Side-chain preferences of a minibinder against a rice deaminase domain protein

A phenylalanine sits on a helix of the target, a CMP/dCMP-type deaminase domain-containing protein from Oryza. Small hydrophobic residues lie around its ring, with acidic side chains, a second helix and a short strand nearby.

The target sequence is: MAAAAAEFMELALEQAKFALDNLEVPVGCVIVEDGKVISSGSNKTNATRNATRHAEMEAIDILLREWQGMGLDQPQVAEKFARCDLYE

The starting design, an 80-residue minibinder, is: SAVRAKMLFTRNLINVMEDSGDKQLRAAGAELRKEFNVAEAEMIANANGSPAVKERIKQKFVKLIRAAIIHILQAFERNQ

The predicted pose of the binder on its target:
Amino acid sequence: MAAAAAEFMELALEQAKFALDNLEVPVGCVIVEDGKVISSGSNKTNATRNATRHAEMEAIDILLREWQGMGLDQPQVAEKFARCDLYE
Amino acid sequence: SAVRAKMLFTRNLINVMEDSGDKQLRAAGAELRKEFNVAEAEMIANANGSPAVKERIKQKFVKLIRAAIIHILQAFERNQ
């Protein structure tokens, strides 16, 4: 548990580094399902107060597009997210 | 802990809702925040509670995650 959480935090930090390399506020996150990273996001805005929201929205949006594209309806997508954890 | 991980995810989703440009999504986020605050208080009060109590509290956050995602998806449909 703690070792896996540390690994996921490290991956979130890699996304923050990506934002920094693009001259953005360094915020990043990962979404984890069943012990596996299934999405990530990094800040791509210049606004500090929006940086966390942008990274989270990017990671969530990737999954929304993927799961809706697979034909899951809204309740099914919601249930998938309910099984996930977010690290940032 | 498993309860805290769900609490954090719930909090982040509500933050996304409340920061949205969509008026209905912001309003839904404010309503879910009220439920979130109660569940968070229960989590804190029961930090040393039984596994059954912790599981019940975790499920409150899971329910909020489902509700938040439904609201977010509905907002996407409105704004397409």

Every structure and outcome here reflects how a predictive model sees the interface, and none comes from an experiment. The binder meets the target through helices 1 and 3, with its Phe9, Ile65 and Ile69 gathered around that phenylalanine, Phe81. Each round ranks a variant against the baseline, the best design up to that point.

Round 1 makes the mutation I69A in binder helix 3, which is expected to enhance affinity. Alanine touches the same target residues as isoleucine did: Val77, Ala78 and Phe81. Elsewhere, binder Ala5 gains a backbone hydrogen bond with target Leu86 and contact with Tyr87, and binder Leu8 reaches Leu86, although binder Asp19 and Leu73 lose target Arg53 and Leu64, respectively. The smaller side chain may let helix 1 settle against the strand. Ala69 enters the baseline.

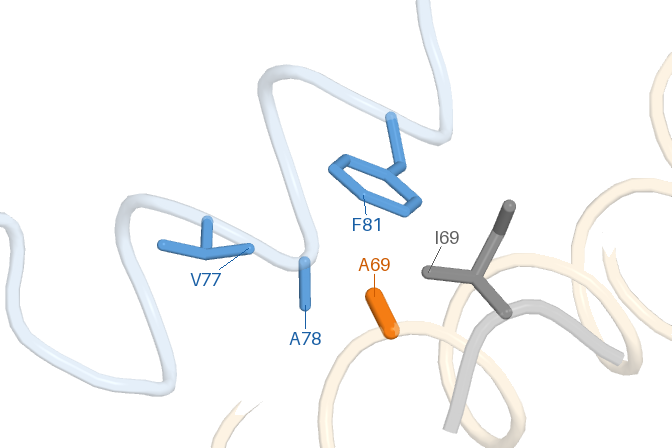
I69A beside target Val77, Ala78 and Phe81, with the old side chain in gray, the new one in orange and target residues in blue. Throughout, dashed lines are the polar contacts of just the one model drawn; the discussion ignores those that don't recur across predictions.

In round 2, K6I in helix 1 makes the design far less likely to bind, by the model. Lysine forms a salt bridge with target Asp85 and hydrogen bonds to the backbone of Ala82 and Cys84. Isoleucine's side chain can do neither, and the variant cannot be placed on the target with confidence, which suggests that the lysine is an anchor. Lys6 stays.

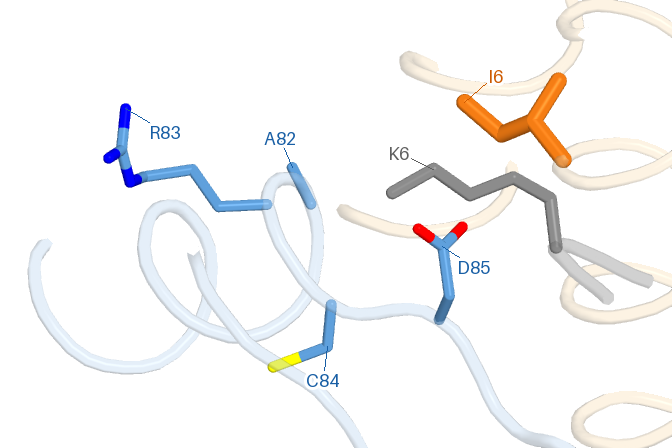
K6I with target Ala82, Arg83, Cys84 and Asp85.

Round 3 pairs L73M with F76R in helix 3, and the result is expected to be a stronger binder. Methionine keeps leucine's contacts with target Gln74 and Val77 and adds Gln68. Where phenylalanine lay against target Leu64 and Gln68, arginine leaves the former and hydrogen bonds to the latter. Binder Asp19 also meets target Met57. Flexible side chains may suit this partly polar surface, but the round cannot divide the credit. Both mutations are carried forward.

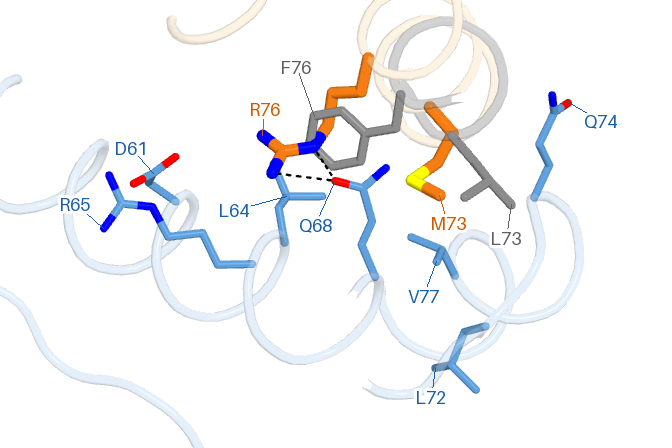
L73M and F76R near target Leu64, Gln68, Gln74 and Val77.

R4Y and I70T, in round 4, leave predicted affinity about the same. In helix 1, Arg4 only grazes target Glu88, and tyrosine finds no lasting partner. In helix 3, threonine retains isoleucine's contact with target Gln74 but loses Ala78. A salt bridge from binder Arg11 to target Glu56 also disappears. These interactions seem to matter little in combination, and the baseline is unchanged.

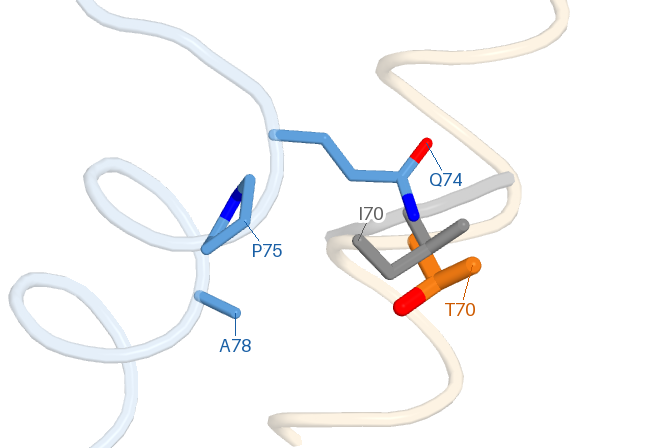
I70T opposite target Gln74, Pro75 and Ala78.

Round 5 introduces D19W in helix 1, a mutation expected to help. Aspartate forms a salt bridge with target Arg53 and touches Met57, whereas tryptophan rests against both. A broad indole ring can complement arginine and methionine alike, which may outweigh the lost charge pair and the loss of links from binder Arg11 and Asn12 to target Glu56 and from binder Asn15 to Arg53. Trp19 is adopted.

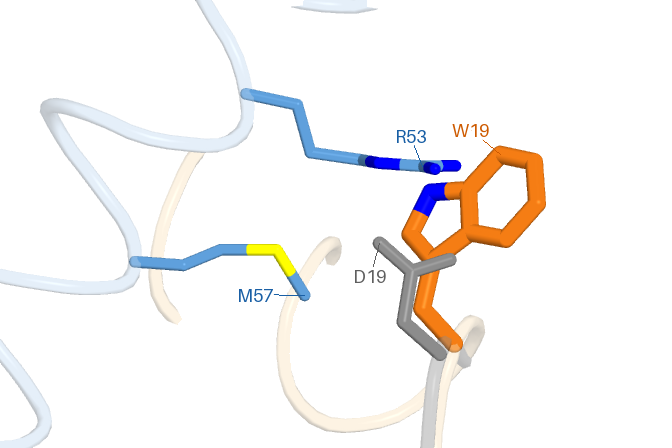
D19W with target Arg53 and Met57.

With A69I, round 6 restores the starting residue, and a much weaker binder is expected. Both side chains contact target Val77, Ala78 and Phe81, but the strand interactions that binder Ala5 and Leu8 gained in round 1 vanish. New contacts, including a hydrogen bond from binder Asn12 to target Glu56, do not compensate. This reversal supports the inference that bulk at position 69 holds helix 1 away from the strand. Ala69 remains.

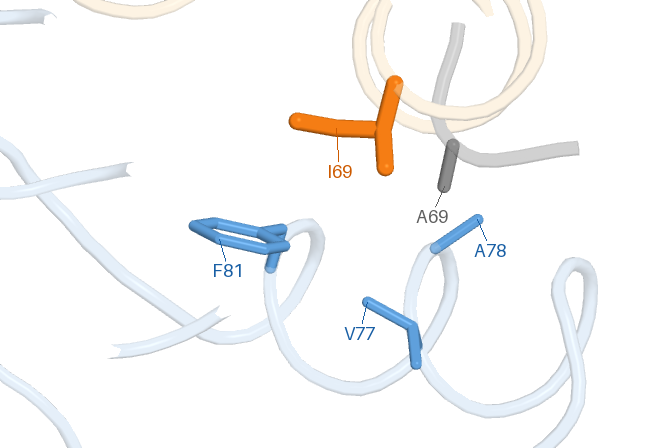
A69I facing target Val77, Ala78 and Phe81.

The reversion M73L in round 7 is expected to reduce affinity. Either residue touches target Gln74 and Val77, yet with leucine, binder Ala69 loses target Val77 and binder Glu77 loses target Gln74. Unbranched methionine may allow its neighbours to sit closer. This comparison isolates a contribution from Met73, which is kept, while leaving that of F76R unsettled.

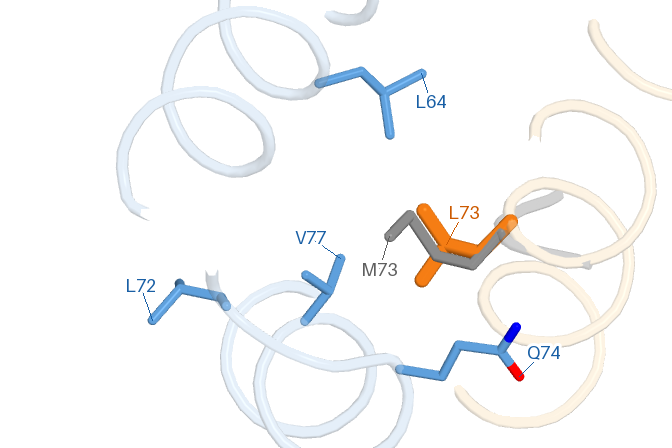
M73L among target Leu64, Leu72, Gln74 and Val77.

Round 8 brings F9L to helix 1, and by the model the variant is more likely to bind. Leucine keeps the ring's contacts with target Phe81, Cys84 and Leu86 while giving up Ile31 and Asp85. On binder helix 3, Arg66 now lies against target Glu79, Arg76 reaches target Leu64, and Gln74 hydrogen bonds to the target's own Gln74. A compact hydrophobic residue may let the helices seat better together. Leu9 joins the baseline.

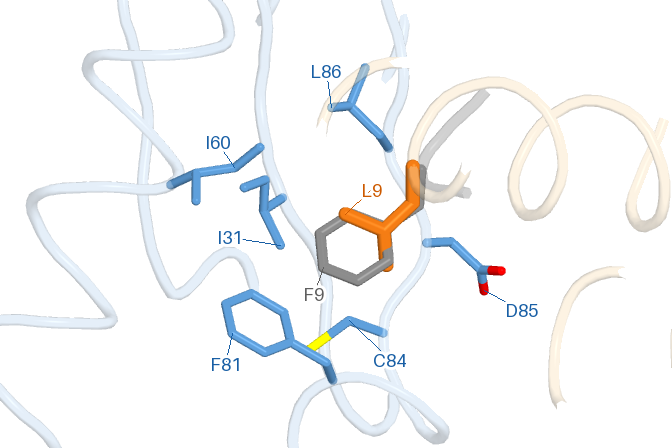
F9L surrounded by target Ile31, Ile60, Phe81, Cys84, Asp85 and Leu86.

In round 9, R66W in helix 3 is expected to hurt considerably. Arginine runs along target Ala78, Glu79 and Ala82 and forms a salt bridge with Glu79. Tryptophan touches Pro75, Ala78 and Glu79 but has no charge to offer. Binder Val16, Trp19 and Ile72 also lose target Ile60, Met57 and Leu64, respectively, so the cost probably combines a missing charge pair with a shifted fit. Arg66 is retained.

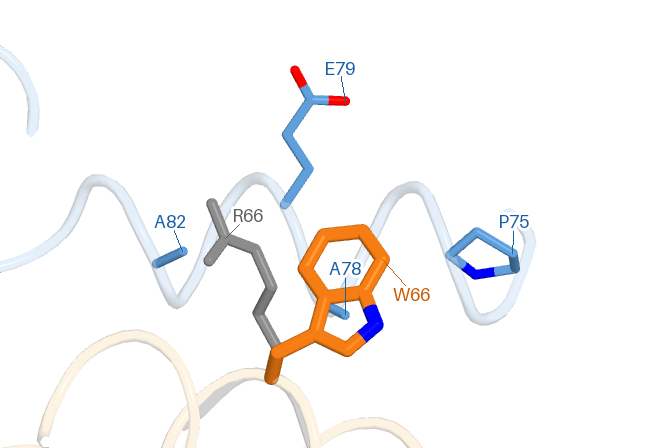
R66W alongside target Pro75, Ala78, Glu79 and Ala82.

Round 10 tries L9W, which is expected to give a weaker binder. Tryptophan keeps leucine's partners, adds target Ile31 and Asp85, and hydrogen bonds to the backbone of Phe81. Other contacts rearrange: binder Ile65 gains target Ala82, for example, while binder Asn12, Arg66 and Ile72 lose target Glu56, Ala78 and Leu64. The ring appears to gain local contact at the expense of the wider fit. The baseline keeps Leu9.

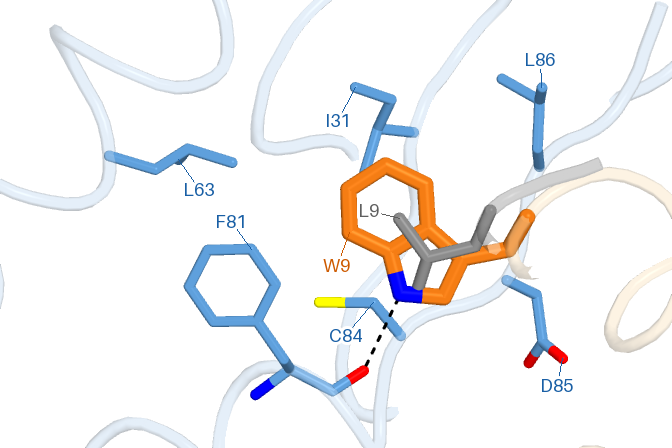
L9W with target Ile31, Leu63, Phe81, Cys84, Asp85 and Leu86.

L9Y follows in round 11 and is expected to reduce affinity sharply. Tyrosine also hydrogen bonds to the backbone of target Phe81 and adds Asp85 to leucine's contacts. Although binder Trp19 gains target Asn50, binder Ala5 loses its hold on target Asp85, Leu86 and Tyr87. Tyrosine fares worse than the larger tryptophan, so size alone is no explanation, and the disturbed strand contact may be the difference. Leucine stays, ahead of all three aromatic residues.

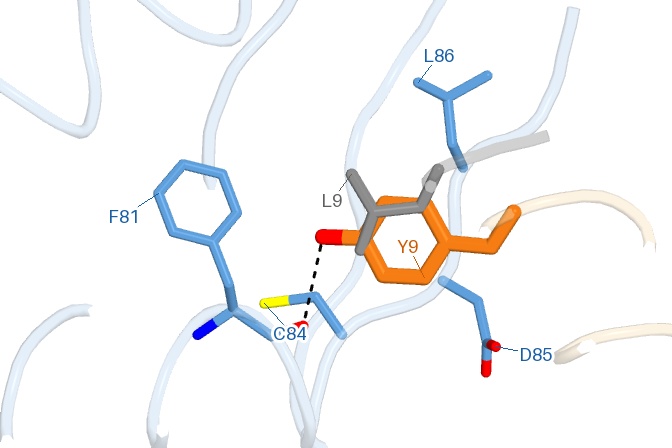
L9Y next to target Phe81, Cys84, Asp85 and Leu86.

After A5L in round 12, the design is about as likely to bind as before, by the model. From this site early in helix 1, leucine still touches target Asp85 and Tyr87, but the backbone hydrogen bond with Leu86 is absent. Either that bond is dispensable by itself or the larger side chain makes up for it. The mutation is not taken forward.

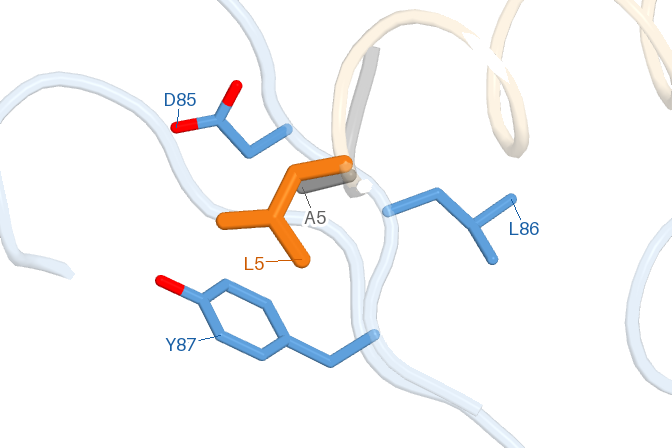
A5L beside target Asp85, Leu86 and Tyr87.

Round 13 combines W19D in helix 1 with Q74D in helix 3, with little change in expected affinity. Asp19 recovers the salt bridge with target Arg53 and still touches Met57, while binder Asp74 loses glutamine's hydrogen bond and only brushes target Gln74. Binder Asn15 regains Arg53, and binder Arg33 brings a like charge near it. Given round 5, a penalty would be plausible, and the contacts do not explain its absence. The baseline retains Trp19 and Gln74.

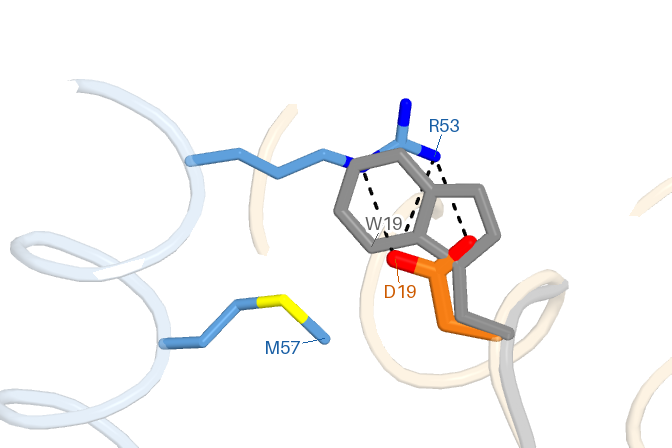
W19D opposite target Arg53 and Met57.

Together, N12D and L13Q in helix 1 are expected to hurt in round 14. Asparagine rests against target Glu56; aspartate also reaches Leu86 but sets a negative charge beside that glutamate. Leucine contacts target Ile60 and Phe81, which polar glutamine scarcely reaches. Repulsion, lost hydrophobic contact or both could be responsible, despite a new salt bridge from binder Arg4 to target Glu88. Neither mutation is kept.

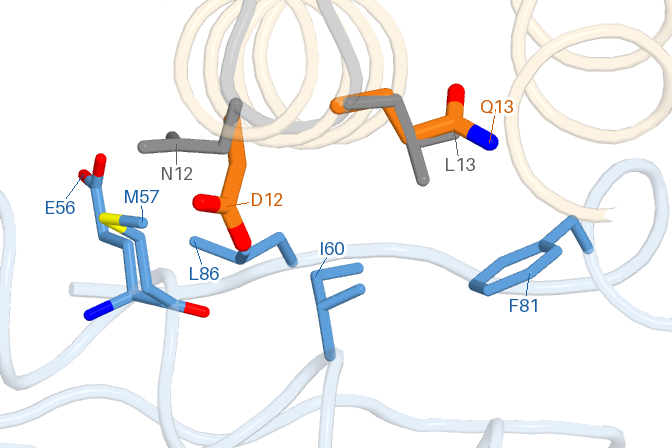
N12D and L13Q with target Glu56, Met57, Ile60, Phe81 and Leu86.

Round 15 makes K6Y and N12K, and the model finds binding far less likely. No reliable arrangement of the complex emerges, so the new side chains cannot be assigned contacts. In the baseline, binder Asn12 touches target Glu56, while Lys6 engages target Ala82, Cys84 and Asp85. Losing that lysine is the likelier cause in view of round 2, though N12K is not isolated. Both are set aside.

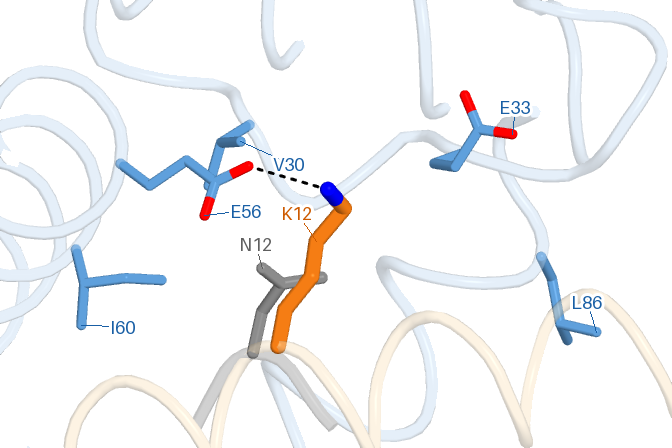
N12K near target Val30, Glu33, Glu56, Ile60 and Leu86.

A5V, in round 16, is expected neither to help nor to hurt. Valine preserves alanine's contacts with target Asp85 and Tyr87 and the backbone hydrogen bond with Leu86, against which it now also rests. The position seems to tolerate modest aliphatic bulk without profiting from it. Ala5 stays in place.

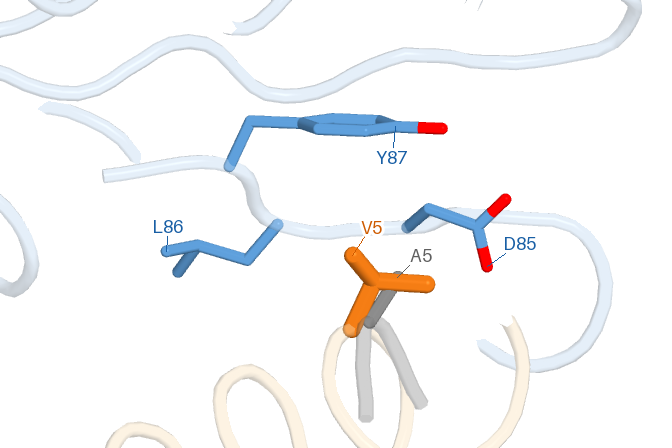
A5V along target Asp85, Leu86 and Tyr87.

Round 17 places A2N near the binder's amino terminus, and predicted affinity holds roughly level. Both alanine and asparagine make only glancing contact with target Asp85, so the position is probably too peripheral for this exchange to matter. The baseline stands.

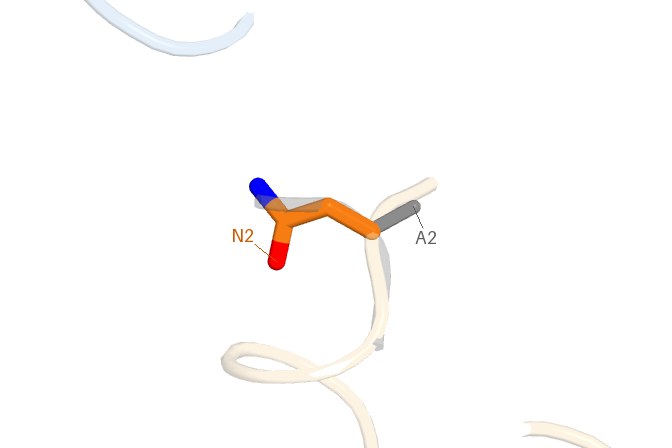
A2N on the binder, with no target residue near enough to be drawn.

In round 18, R76K in helix 3 is expected to give a binder of similar strength. Arginine touches target Leu64, forms a salt bridge with Asp61 and hydrogen bonds to Gln68. Lysine simply lies against Leu64 and Gln68, which suggests that those particular polar bonds add little. Arg76 is retained.

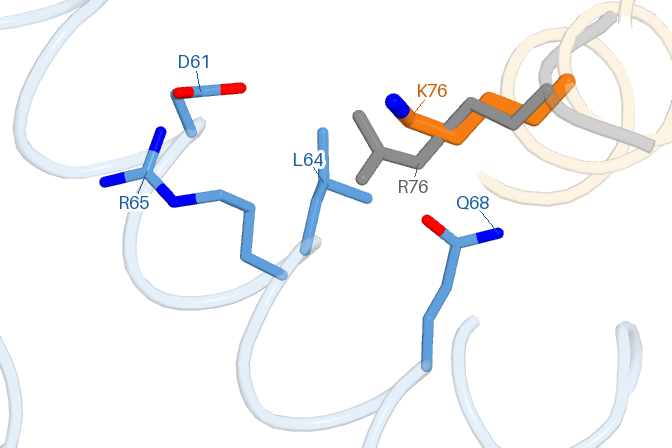
R76K with target Asp61, Leu64, Arg65 and Gln68.

The best design overall is the baseline set in round 8. It carries F9L, D19W, I69A, L73M and F76R, has a confidently predicted interface, and is expected to be a far stronger binder than the starting design.

Its sequence is: SAVRAKMLLTRNLINVMEWSGDKQLRAAGAELRKEFNVAEAEMIANANGSPAVKERIKQKFVKLIRAAAIHIMQARERNQ

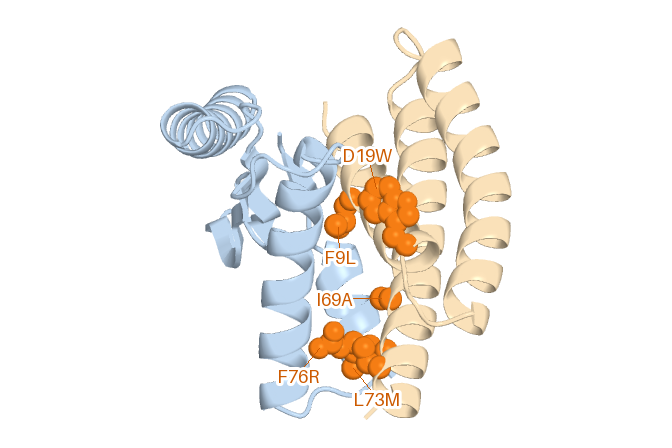
The whole final complex, with the target in pale blue, the binder in pale orange and side chains that differ from the start as orange spheres.

Against this target, the predictions favor compact hydrophobic side chains around Phe81, flanked by positive charges. Binder position 69 does best with alanine and position 9 with leucine, while Leu13, Val16 and Ile65 complete the nonpolar face. Binder Lys6 appears to secure target Asp85 and the adjoining backbone, and binder Arg66 pairs with target Glu79. Methionine is preferred to leucine at position 73. Tryptophan at position 19 is favored over aspartate against target Arg53 and Met57 as a single change, although that advantage is not seen when the reversion comes with Q74D. Positions 2, 5 and 76 tolerate the single substitutions tried.

The predictions disfavor isoleucine at 69, aromatic rings at 9, and the loss of the basic residues at 6 or 66. They also disfavor an acid at 12 combined with a polar residue at 13. Around target Phe81, they favor side chains that leave both binder helices well seated, even when a bulkier residue would touch more of the target itself.